# A helical minibinder against a bacterial DsrE family protein

A glycine, its backbone uncovered by any side chain, sits in a loop at the heart of this site on a bacterial DsrE family protein. Helices bearing charged and hydrophobic residues flank it.

Target sequence: MKKLLLILLLISGVAFAGKEPKGGYAIVLQACNETNEGMARAVHALLYATELAEKGYAVVLIFDGAGTGWANELRKPENPLHKHYIKIKELGMVEEICDYCADSFDVKDNLPEQQKKLLVGDYEGHPSLVKWIEKGYQIIVL

Starting binder, 70 residues in three helices: NFEMTEAEVRARTSEAGRAVFREGIKTKNEKLEDIAEDMHIFVRYGNGPTAEEVQKELDYFMDQVEKVLQ

Co-folded model of the target and the binder:
């Protein structure tokens, strides 16, 4: 099993030509995780991310404001959106969690250590939007 | 010696990261998932390095994968 995995990874590394993304999308999820509207917005964030990634776009999902409450919840297997989340992670989605907002909404202290590396505060304690625009990303806010 | 551009090595790193993540999910190996996430973070944020510098990072990531697998 481990030898097969190593062989597959080596073949993938050798066989991959690698393709640049067609473009990029930053999806900002601000809707909270405690309402039906927030649930609907979160599922659409994941569906947009999946469709975009399947079409060759780079995607970053930014948990902002009350939306920081989704960051750990989506990783829990019992969350109804978990399968959507795993699918987009398999497609290479990157995440950011607003550092300031995670603190303000009492999310930060409950994040697992491995998720804390996703905390971003590079503009006044919040994720910079302009850094994505300068990379040519389009912005979607939910 | 053939040459790859920074963008080509970065794209190769992205493909490798997806494969590592998929294997991590399949085998329930959280260490592989973490390495894959670091690879994708590097691909998205790593501006300015030369192709050689990106290759060094890819080599480092694959060394970490190998250590997890023995």
């Amino acid at each position: 099993m481990k030898k097969l995995l190593l062989i597959l990874l080596l073949i993938s590394g050798v066989a991959f030509a690698g393709k640049e993304p067609k473009g990029g999308y930053a999806i900002v999820l601000q809707a909270c995780n405690e309402t039906n509207e927030g649930m609907a917005r979160a599922v659409h964030a994941l569906l947009y991310a999946t469709e975009l990634a399947e079409k060759g776009y780079a995607v970053v999902l930014i948990f902002d404001g009350a939306g920081t409450g989704w960051a750990n919840e989506l990783r829990k297997p019992e969350n109804p959106l978990h399968k959507h989340y795993i699918k987009i992670k398999e497609l290479g989605m990157v995440e950011e969690i607003c550092d300031y907002c995670a603190d303000s909404f009492d999310v930060k202290d409950n994040l697992p250590e491995q998720q804390k590396k996703l905390l971003v505060g590079d503009y006044e304690g919040h994720p910079s939007l302009v850094k994505w625009i300068e990379k040519g990303y389009q912005i979607i806010v939910l | 010696n053939f040459e790859m551009t920074e963008a080509e090595v970065r794209a190769r790193t992205s493909e490798a990261g997806r494969a590592v993540f998929r294997e991590g999910i399949k085998t329930k190996n959280e260490k592989l998932e973490d390495i894959a996430e670091d690879m994708h973070i590097f691909v998205r944020y790593g501006n300015g390095p030369t192709a050689e510098e990106v290759q060094k990072e890819l080599d480092y990531f694959m060394d970490q994968v190998e250590k997890v697998l023995q």

All structures here are computed models, and every binding outcome is a prediction drawn from them. Each variant is compared with the reference, the best design up to that point.

## Helix 1 and the charged patch

The starting binder is changed by R18I+A19S. Its Arg18 lies against target Leu91 and the loop glycine, Gly92, while Ala19 grazes target Leu9. Binding is predicted to suffer. Ile18 keeps only Leu91, Ser19 brushes Leu10, and binder Tyr45 stops packing against target Glu96. A branched side chain may follow the loop poorly, though Ser19 could share the blame.

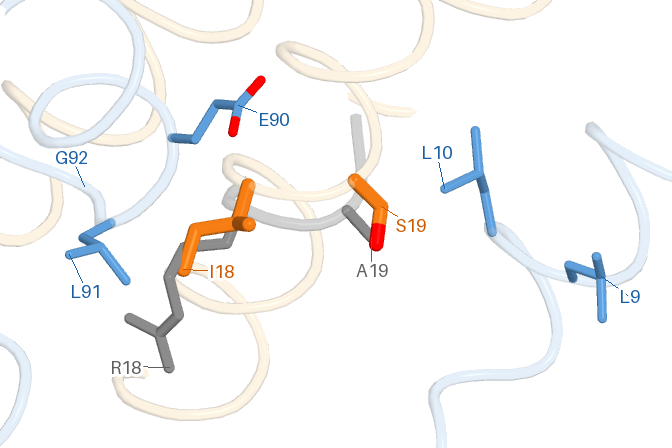
R18I+A19S near target Leu9, Leu10, Leu91 and Gly92, with old side chains gray, new ones orange and target residues blue. Only one of the repeated predictions is pictured each time, with dashes for its possible hydrogen bonds; the text counts only contacts that most of the models share.

Variant A11S+F21I+E37D alters three contacts. Binder Ala11 rests on target Gly18 and Lys19, Phe21 covers Lys89 and Glu90, and Glu37 forms salt bridges with Arg75, Lys89 and Lys117. Predicted affinity is lower. Ile21 retains both neighbors, but Ser11 makes only glancing contact and Asp37 bridges to Lys89 alone. Aspartate, one carbon shorter, probably cannot span this basic patch.

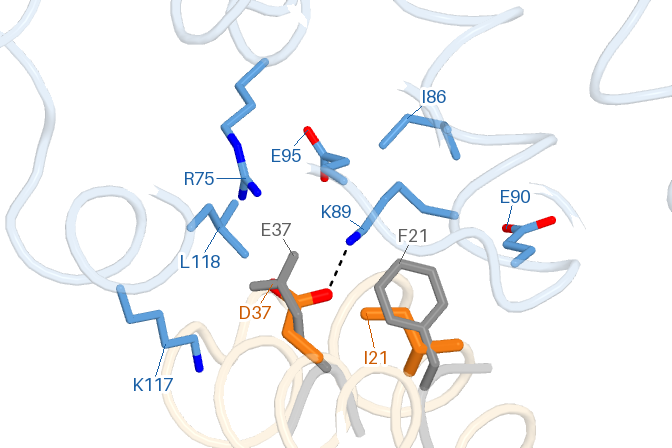
E37D and F21I among target Arg75, Lys89, Glu90 and Lys117.

R12T+I41Y replaces two lightly engaged binder residues: Arg12 skims the target between Gly13 and Gly18, and Ile41 skims Val94, Lys117 and Leu118. The modeled consequence for complex formation is a loss. Thr12 settles on Val14, Tyr41 only grazes Val94, and binder Glu37 no longer packs against Lys117. These small shifts do not identify a cause.

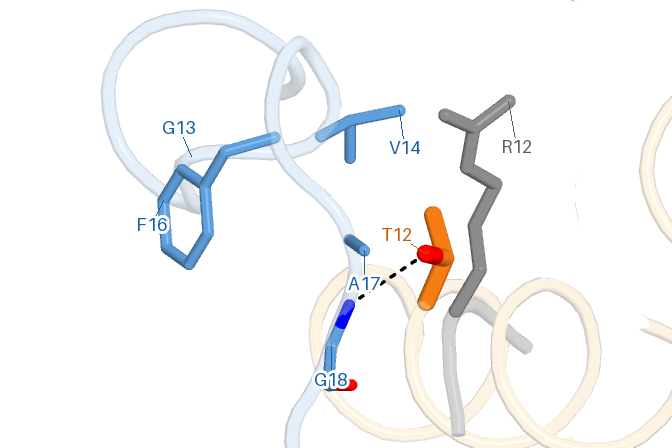
R12T beside target Gly13, Val14, Phe16 and Gly18.

F21L+L69M removes the binder's ring over target Lys89 and Glu90 and replaces Leu69, which has no lasting contact. Predicted binding is severely impaired, and the complex cannot be modeled reliably. The flat ring may cover the aliphatic stems of those charged residues better than leucine can, but this variant alone cannot separate the replacements.

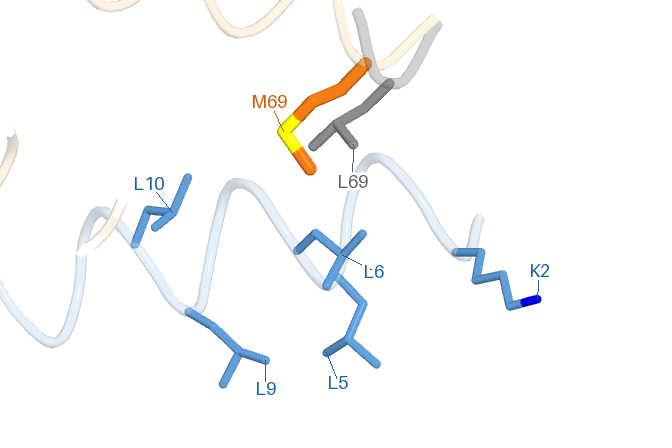
L69M near target Leu5, Leu6 and Leu9.

In A7M+A11K+E37K, the binder gives up Ala7 against target Glu20, Ala11 against Gly18 and Lys19, and Glu37 in the basic patch. Computed affinity falls far below the reference, with no dependable placement of the binder. Lys37 would face three positive charges, so repulsion is plausible, although the two enlarged alanine positions may contribute.

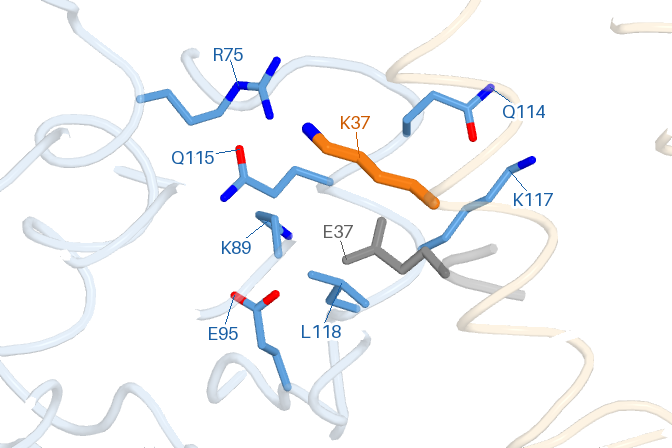
E37K with target Arg75, Lys89, Glu95 and Lys117.

F21Q+E37Q puts amides in place of the binder's ring over target Lys89 and Glu90 and its carboxylate in the basic patch. The predicted result is a loss. Gln21 touches only Lys89, and Gln37 trades three salt bridges for a hydrogen bond to the Gln114 backbone. Binder Glu33 now pairs with Lys89, apparently without making up the difference.

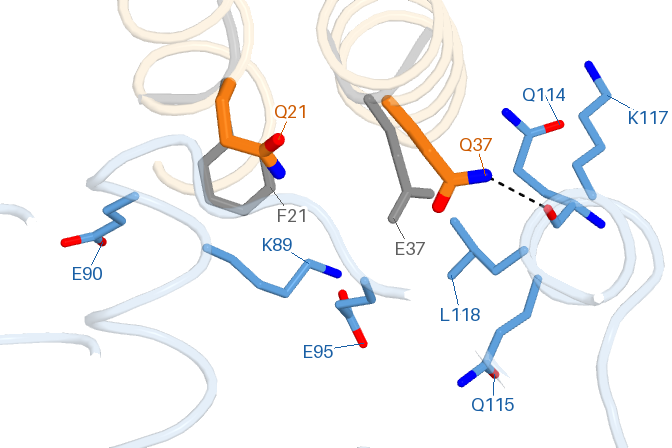
E37Q and F21Q near target Lys89, Glu90, Gln114 and Leu118.

## The rim and the target's N-terminal segment

I25Y enlarges a binder residue that just reaches target Ile86 and Glu90. No net effect on binding is predicted. Tyr25 hydrogen-bonds to His82 and packs against Ile86, which binder Phe21 now also contacts. A hydrogen bond at the rim may do little more than replace one to water.

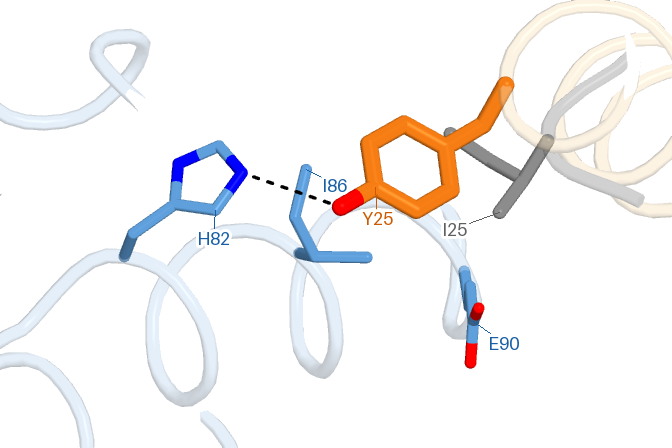
I25Y with target His82, Ile86 and Glu90.

Variant L69M changes only the binder's helix 3 leucine, which has no persistent partner. Modeled affinity is similar to the reference. Met69 reaches target Leu6 to no evident benefit. Since this replacement is tolerated alone, F21L is the likelier cause of the large drop when the two are combined.

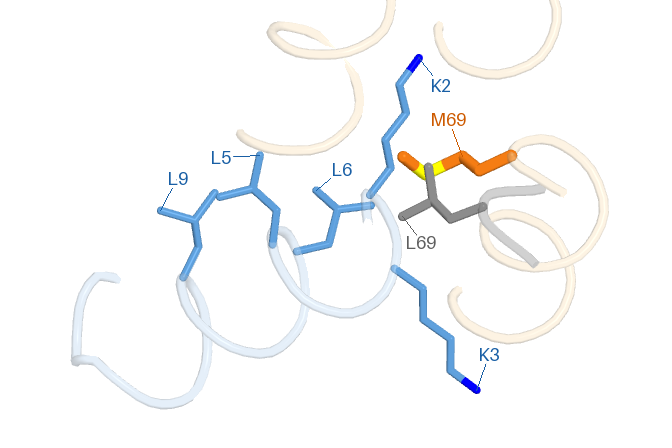
L69M beside target Lys2, Leu5, Leu6 and Leu9.

E23D+L32P+D38K affects binder Glu23, which grazes target Leu5, Leu32, which makes no regular contact, and Asp38, which pairs with target Lys117. The computed loss is large, and no trustworthy arrangement emerges. Proline could disrupt helix 2, and Lys38 would turn an attraction into a repulsion; either might suffice.

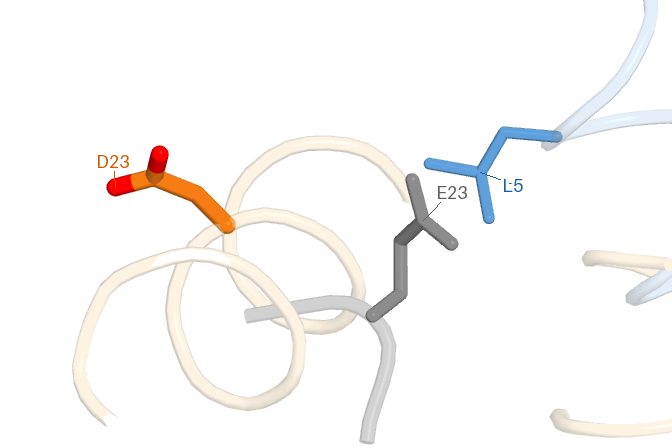
E23D, overlaid on the earlier design's pose, near target Leu5.

The binder is changed by R18K+V65L+L69H. Arg18 lies along target Leu91 and Gly92, while Val65 and Leu69 have no stable partners. Weaker binding is predicted. Lys18 keeps both contacts, Leu65 remains unengaged and His69 meets target Met1. Binder Arg12 and Arg44 even gain packing, so the contacts leave the decline unexplained.

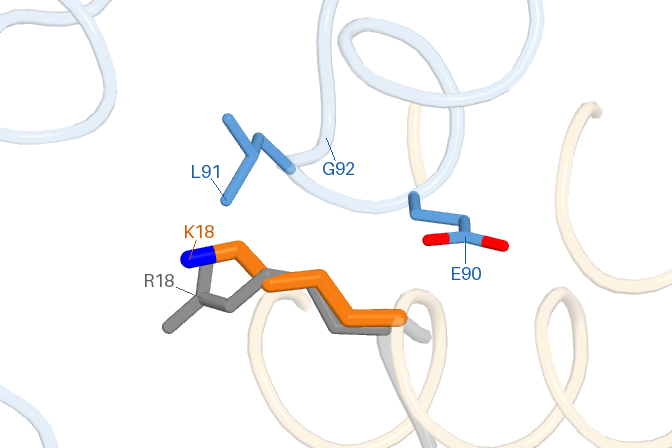
R18K against target Glu90, Leu91 and Gly92.

## The glycine loop and its surroundings

Variant H40F replaces the binder histidine resting on target Gly92. Predicted affinity is much higher, and this becomes the reference. Phe40 covers both Gly92 and Val94. Nearby, binder Phe21 gains Ile86, and Asp34 and Glu37 engage Gln114, though Glu37 loses its packing on Lys117 and Leu118. Glycine leaves room for a flat ring against the backbone, and a nonpolar ring probably suits the neighboring valine better than histidine does.

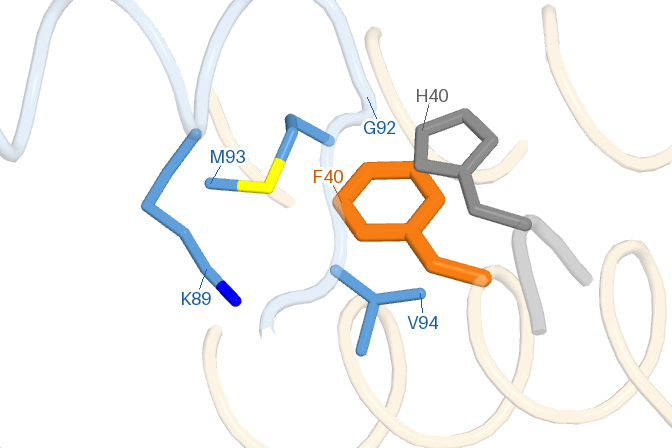
H40F over target Gly92, Met93 and Val94.

R18K+E23A+F40I replaces binder Arg18, now spanning target Glu90 to Gly92, the unengaged Glu23, and Phe40 over Gly92 and Val94. The models indicate a large loss. The binder shifts, Lys18 misses Glu90, Ile40 touches only Gly92, and binder Phe21 leaves Ile86. Hydrophobicity without a ring may be insufficient at position 40, though the other replacements cloud the comparison.

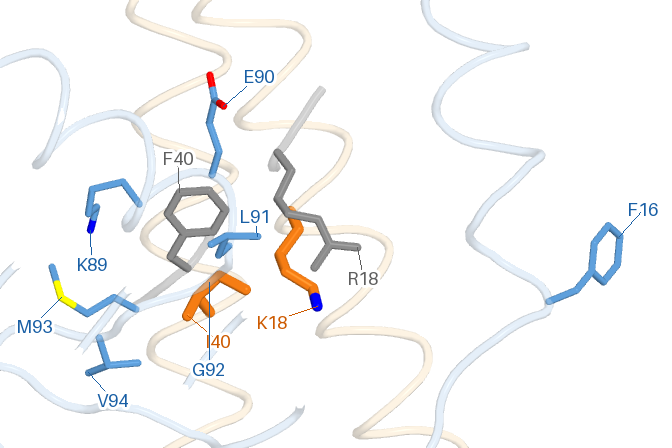
R18K and F40I along the target from Lys89 to Val94.

F40K alone replaces the binder's ring on target Gly92 and Val94. Predicted binding deteriorates sharply, and the binder finds no convincing position. Lysine likely sacrifices the flat nonpolar cover while bringing positive charge close to target Lys89.

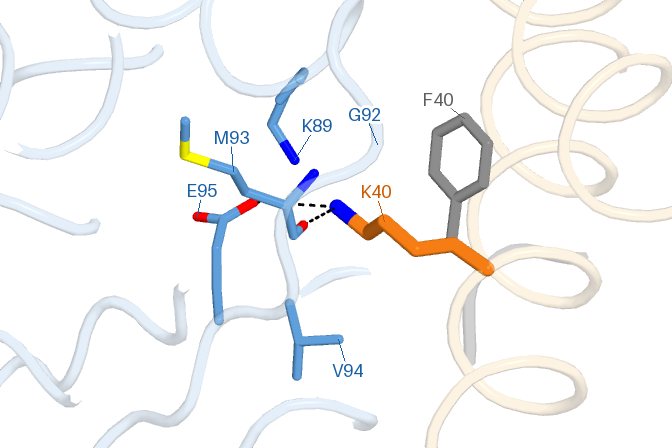
F40K near target Lys89, Gly92 and Val94.

Variant E15D+E37Q+I41V alters binder Glu15, which brushes target Phe16, Glu37, which bridges Arg75 and Lys89 and hydrogen-bonds to Gln114, and Ile41, which packs on Leu118. Computed affinity is far lower. In a shifted complex, Asp15 bonds to the target's Gly18 backbone, Gln37 to the Gln114 backbone, and Val41 sits on Val94. The lost salt bridges are a likely cause, consistent with the other replacements of Glu37.

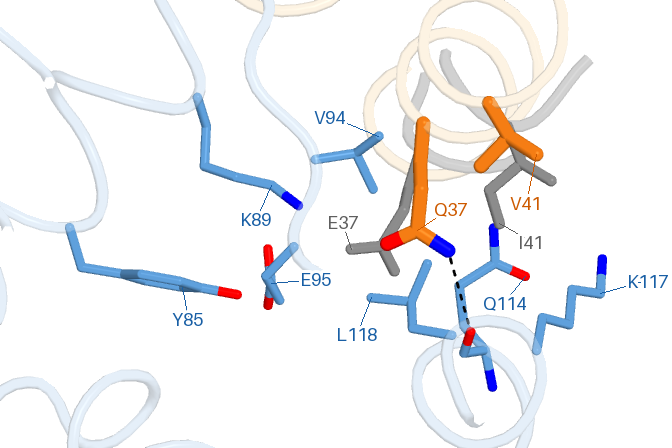
E37Q and I41V among target Lys89, Val94, Gln114 and Leu118.

R12L+F40H replaces binder Arg12, which skims target Leu10, Ile11 and Gly13, and restores histidine over Gly92 and Val94. A loss is predicted. The binder moves, Leu12 meets Phe16, and His40 only grazes the loop. Binder Arg44 also loses target Val60 and its hydrogen bond to the Val94 backbone. Phe40 may help seat that arginine, but Leu12 could matter too.

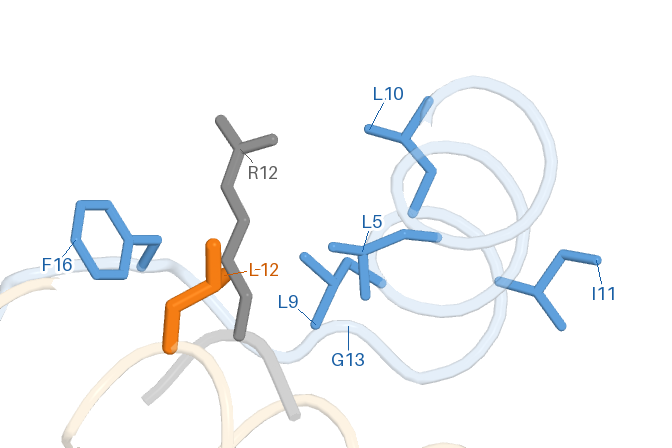
R12L near target Leu10, Ile11, Gly13 and Phe16.

## Along helix 1 and beyond helix 2

The binder is changed by A16T+R18Q+I25Y. Ala16 has no consistent contact, Arg18 lies across target Glu90, Leu91 and Gly92, and Ile25 rests on Ile86. Predicted binding improves, and all three replacements enter the reference. Gln18 hydrogen-bonds to the Leu91 backbone while packing on Leu91 and Gly92, Tyr25 bonds to His82, and Thr16 stays free. The amide may suit the exposed backbone, and I25Y makes little difference alone in the starting design, but credit belongs to the set.

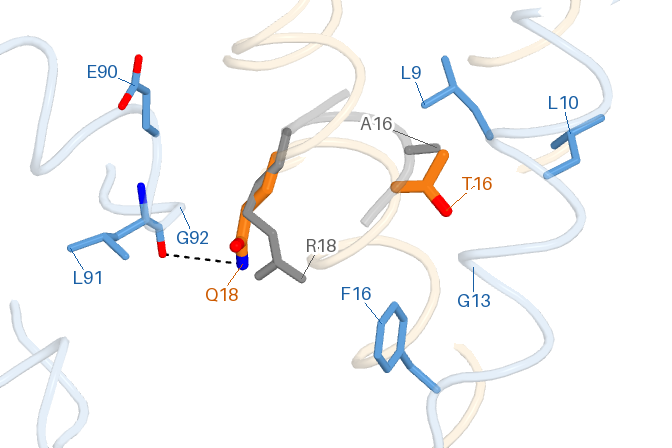
R18Q and A16T near target Leu10, Phe16, Leu91 and Gly92.

Variant R12L isolates binder Arg12, which has no steady partner in this reference. Modeled affinity is nevertheless much lower. Leu12 brushes target Gly18, while three distant contacts vanish: binder Glu37 to Gln114, Phe40 to Val94, and Arg44 to Val60. Arg12 may support the binder's shape or overall placement; its own contacts offer no explanation.

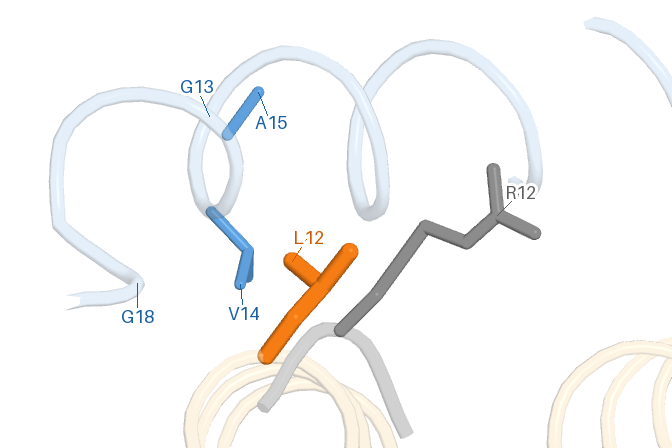
R12L beside target Gly13, Val14, Ala15 and Gly18.

V20I+P49L replaces binder Val20 in helix 1 and Pro49 in a loop, neither in sustained contact with the target. The predicted consequence is a gain, and both are kept. The new side chains also stay clear of the target, and the only added contact is binder Ala19 against Ile11. An effect on the binder's own fold is possible but unproven.

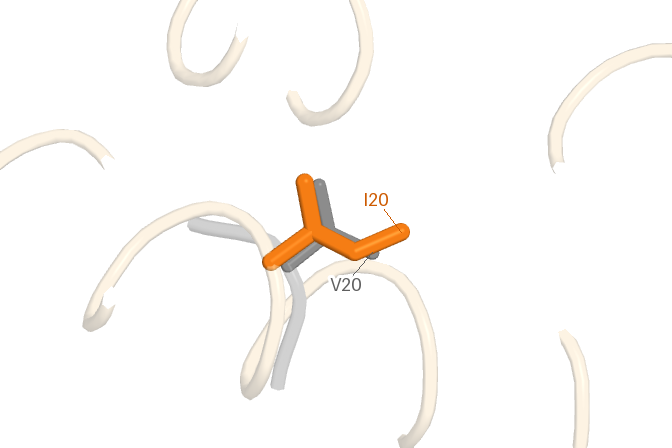
V20I, with no target residue close enough to be drawn.

## The assembled interface

The best design overall carries A16T+R18Q+V20I+I25Y+H40F+P49L. It is predicted to bind far better than the start, and its interface is modeled with confidence.

Final binder: NFEMTEAEVRARTSETGQAIFREGYKTKNEKLEDIAEDMFIFVRYGNGLTAEEVQKELDYFMDQVEKVLQ

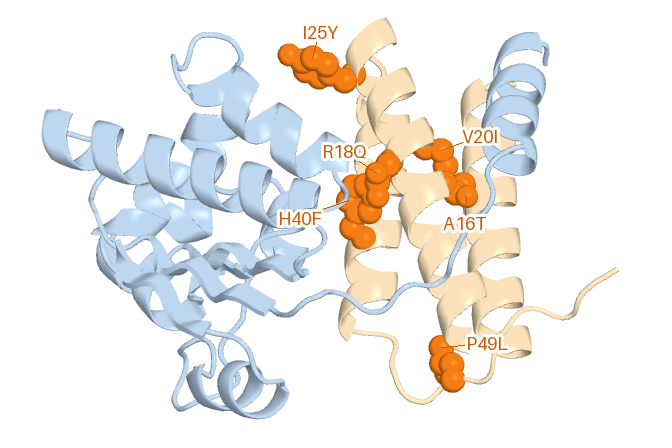
The whole final complex, with the target pale blue, the binder pale orange and side chains that differ from the start as orange spheres.

The predictions most clearly favor a flat, nonpolar ring at binder position 40, covering target Gly92 and Val94. They also favor a full-length carboxylate at 37, reaching Arg75 and Lys89, and phenylalanine at 21, over Ile86, Lys89 and Glu90, although neither position is varied alone.

Around that core, the favored binder offers Gln18 to the target's Leu91 backbone, Tyr25 to His82, acidic Asp38 to Lys117 and hydrophobic Ile41 to Val94 and Leu118. Binder Arg44 bonds to the backbone of Val59 and Val94, and Tyr45 to Glu96; both persist throughout, but no replacement tests them. Contacts with the target's hydrophobic N-terminal segment vary between models and are a weaker guide.

The predictions argue against lysine at 40 and, less directly, against smaller side chains at 21 and 40, shortening or neutralizing Glu37, positive charge at 37 or 38, and proline within helix 2. They also favor keeping Arg12, whose replacement can be costly even when it has no steady contact with the target.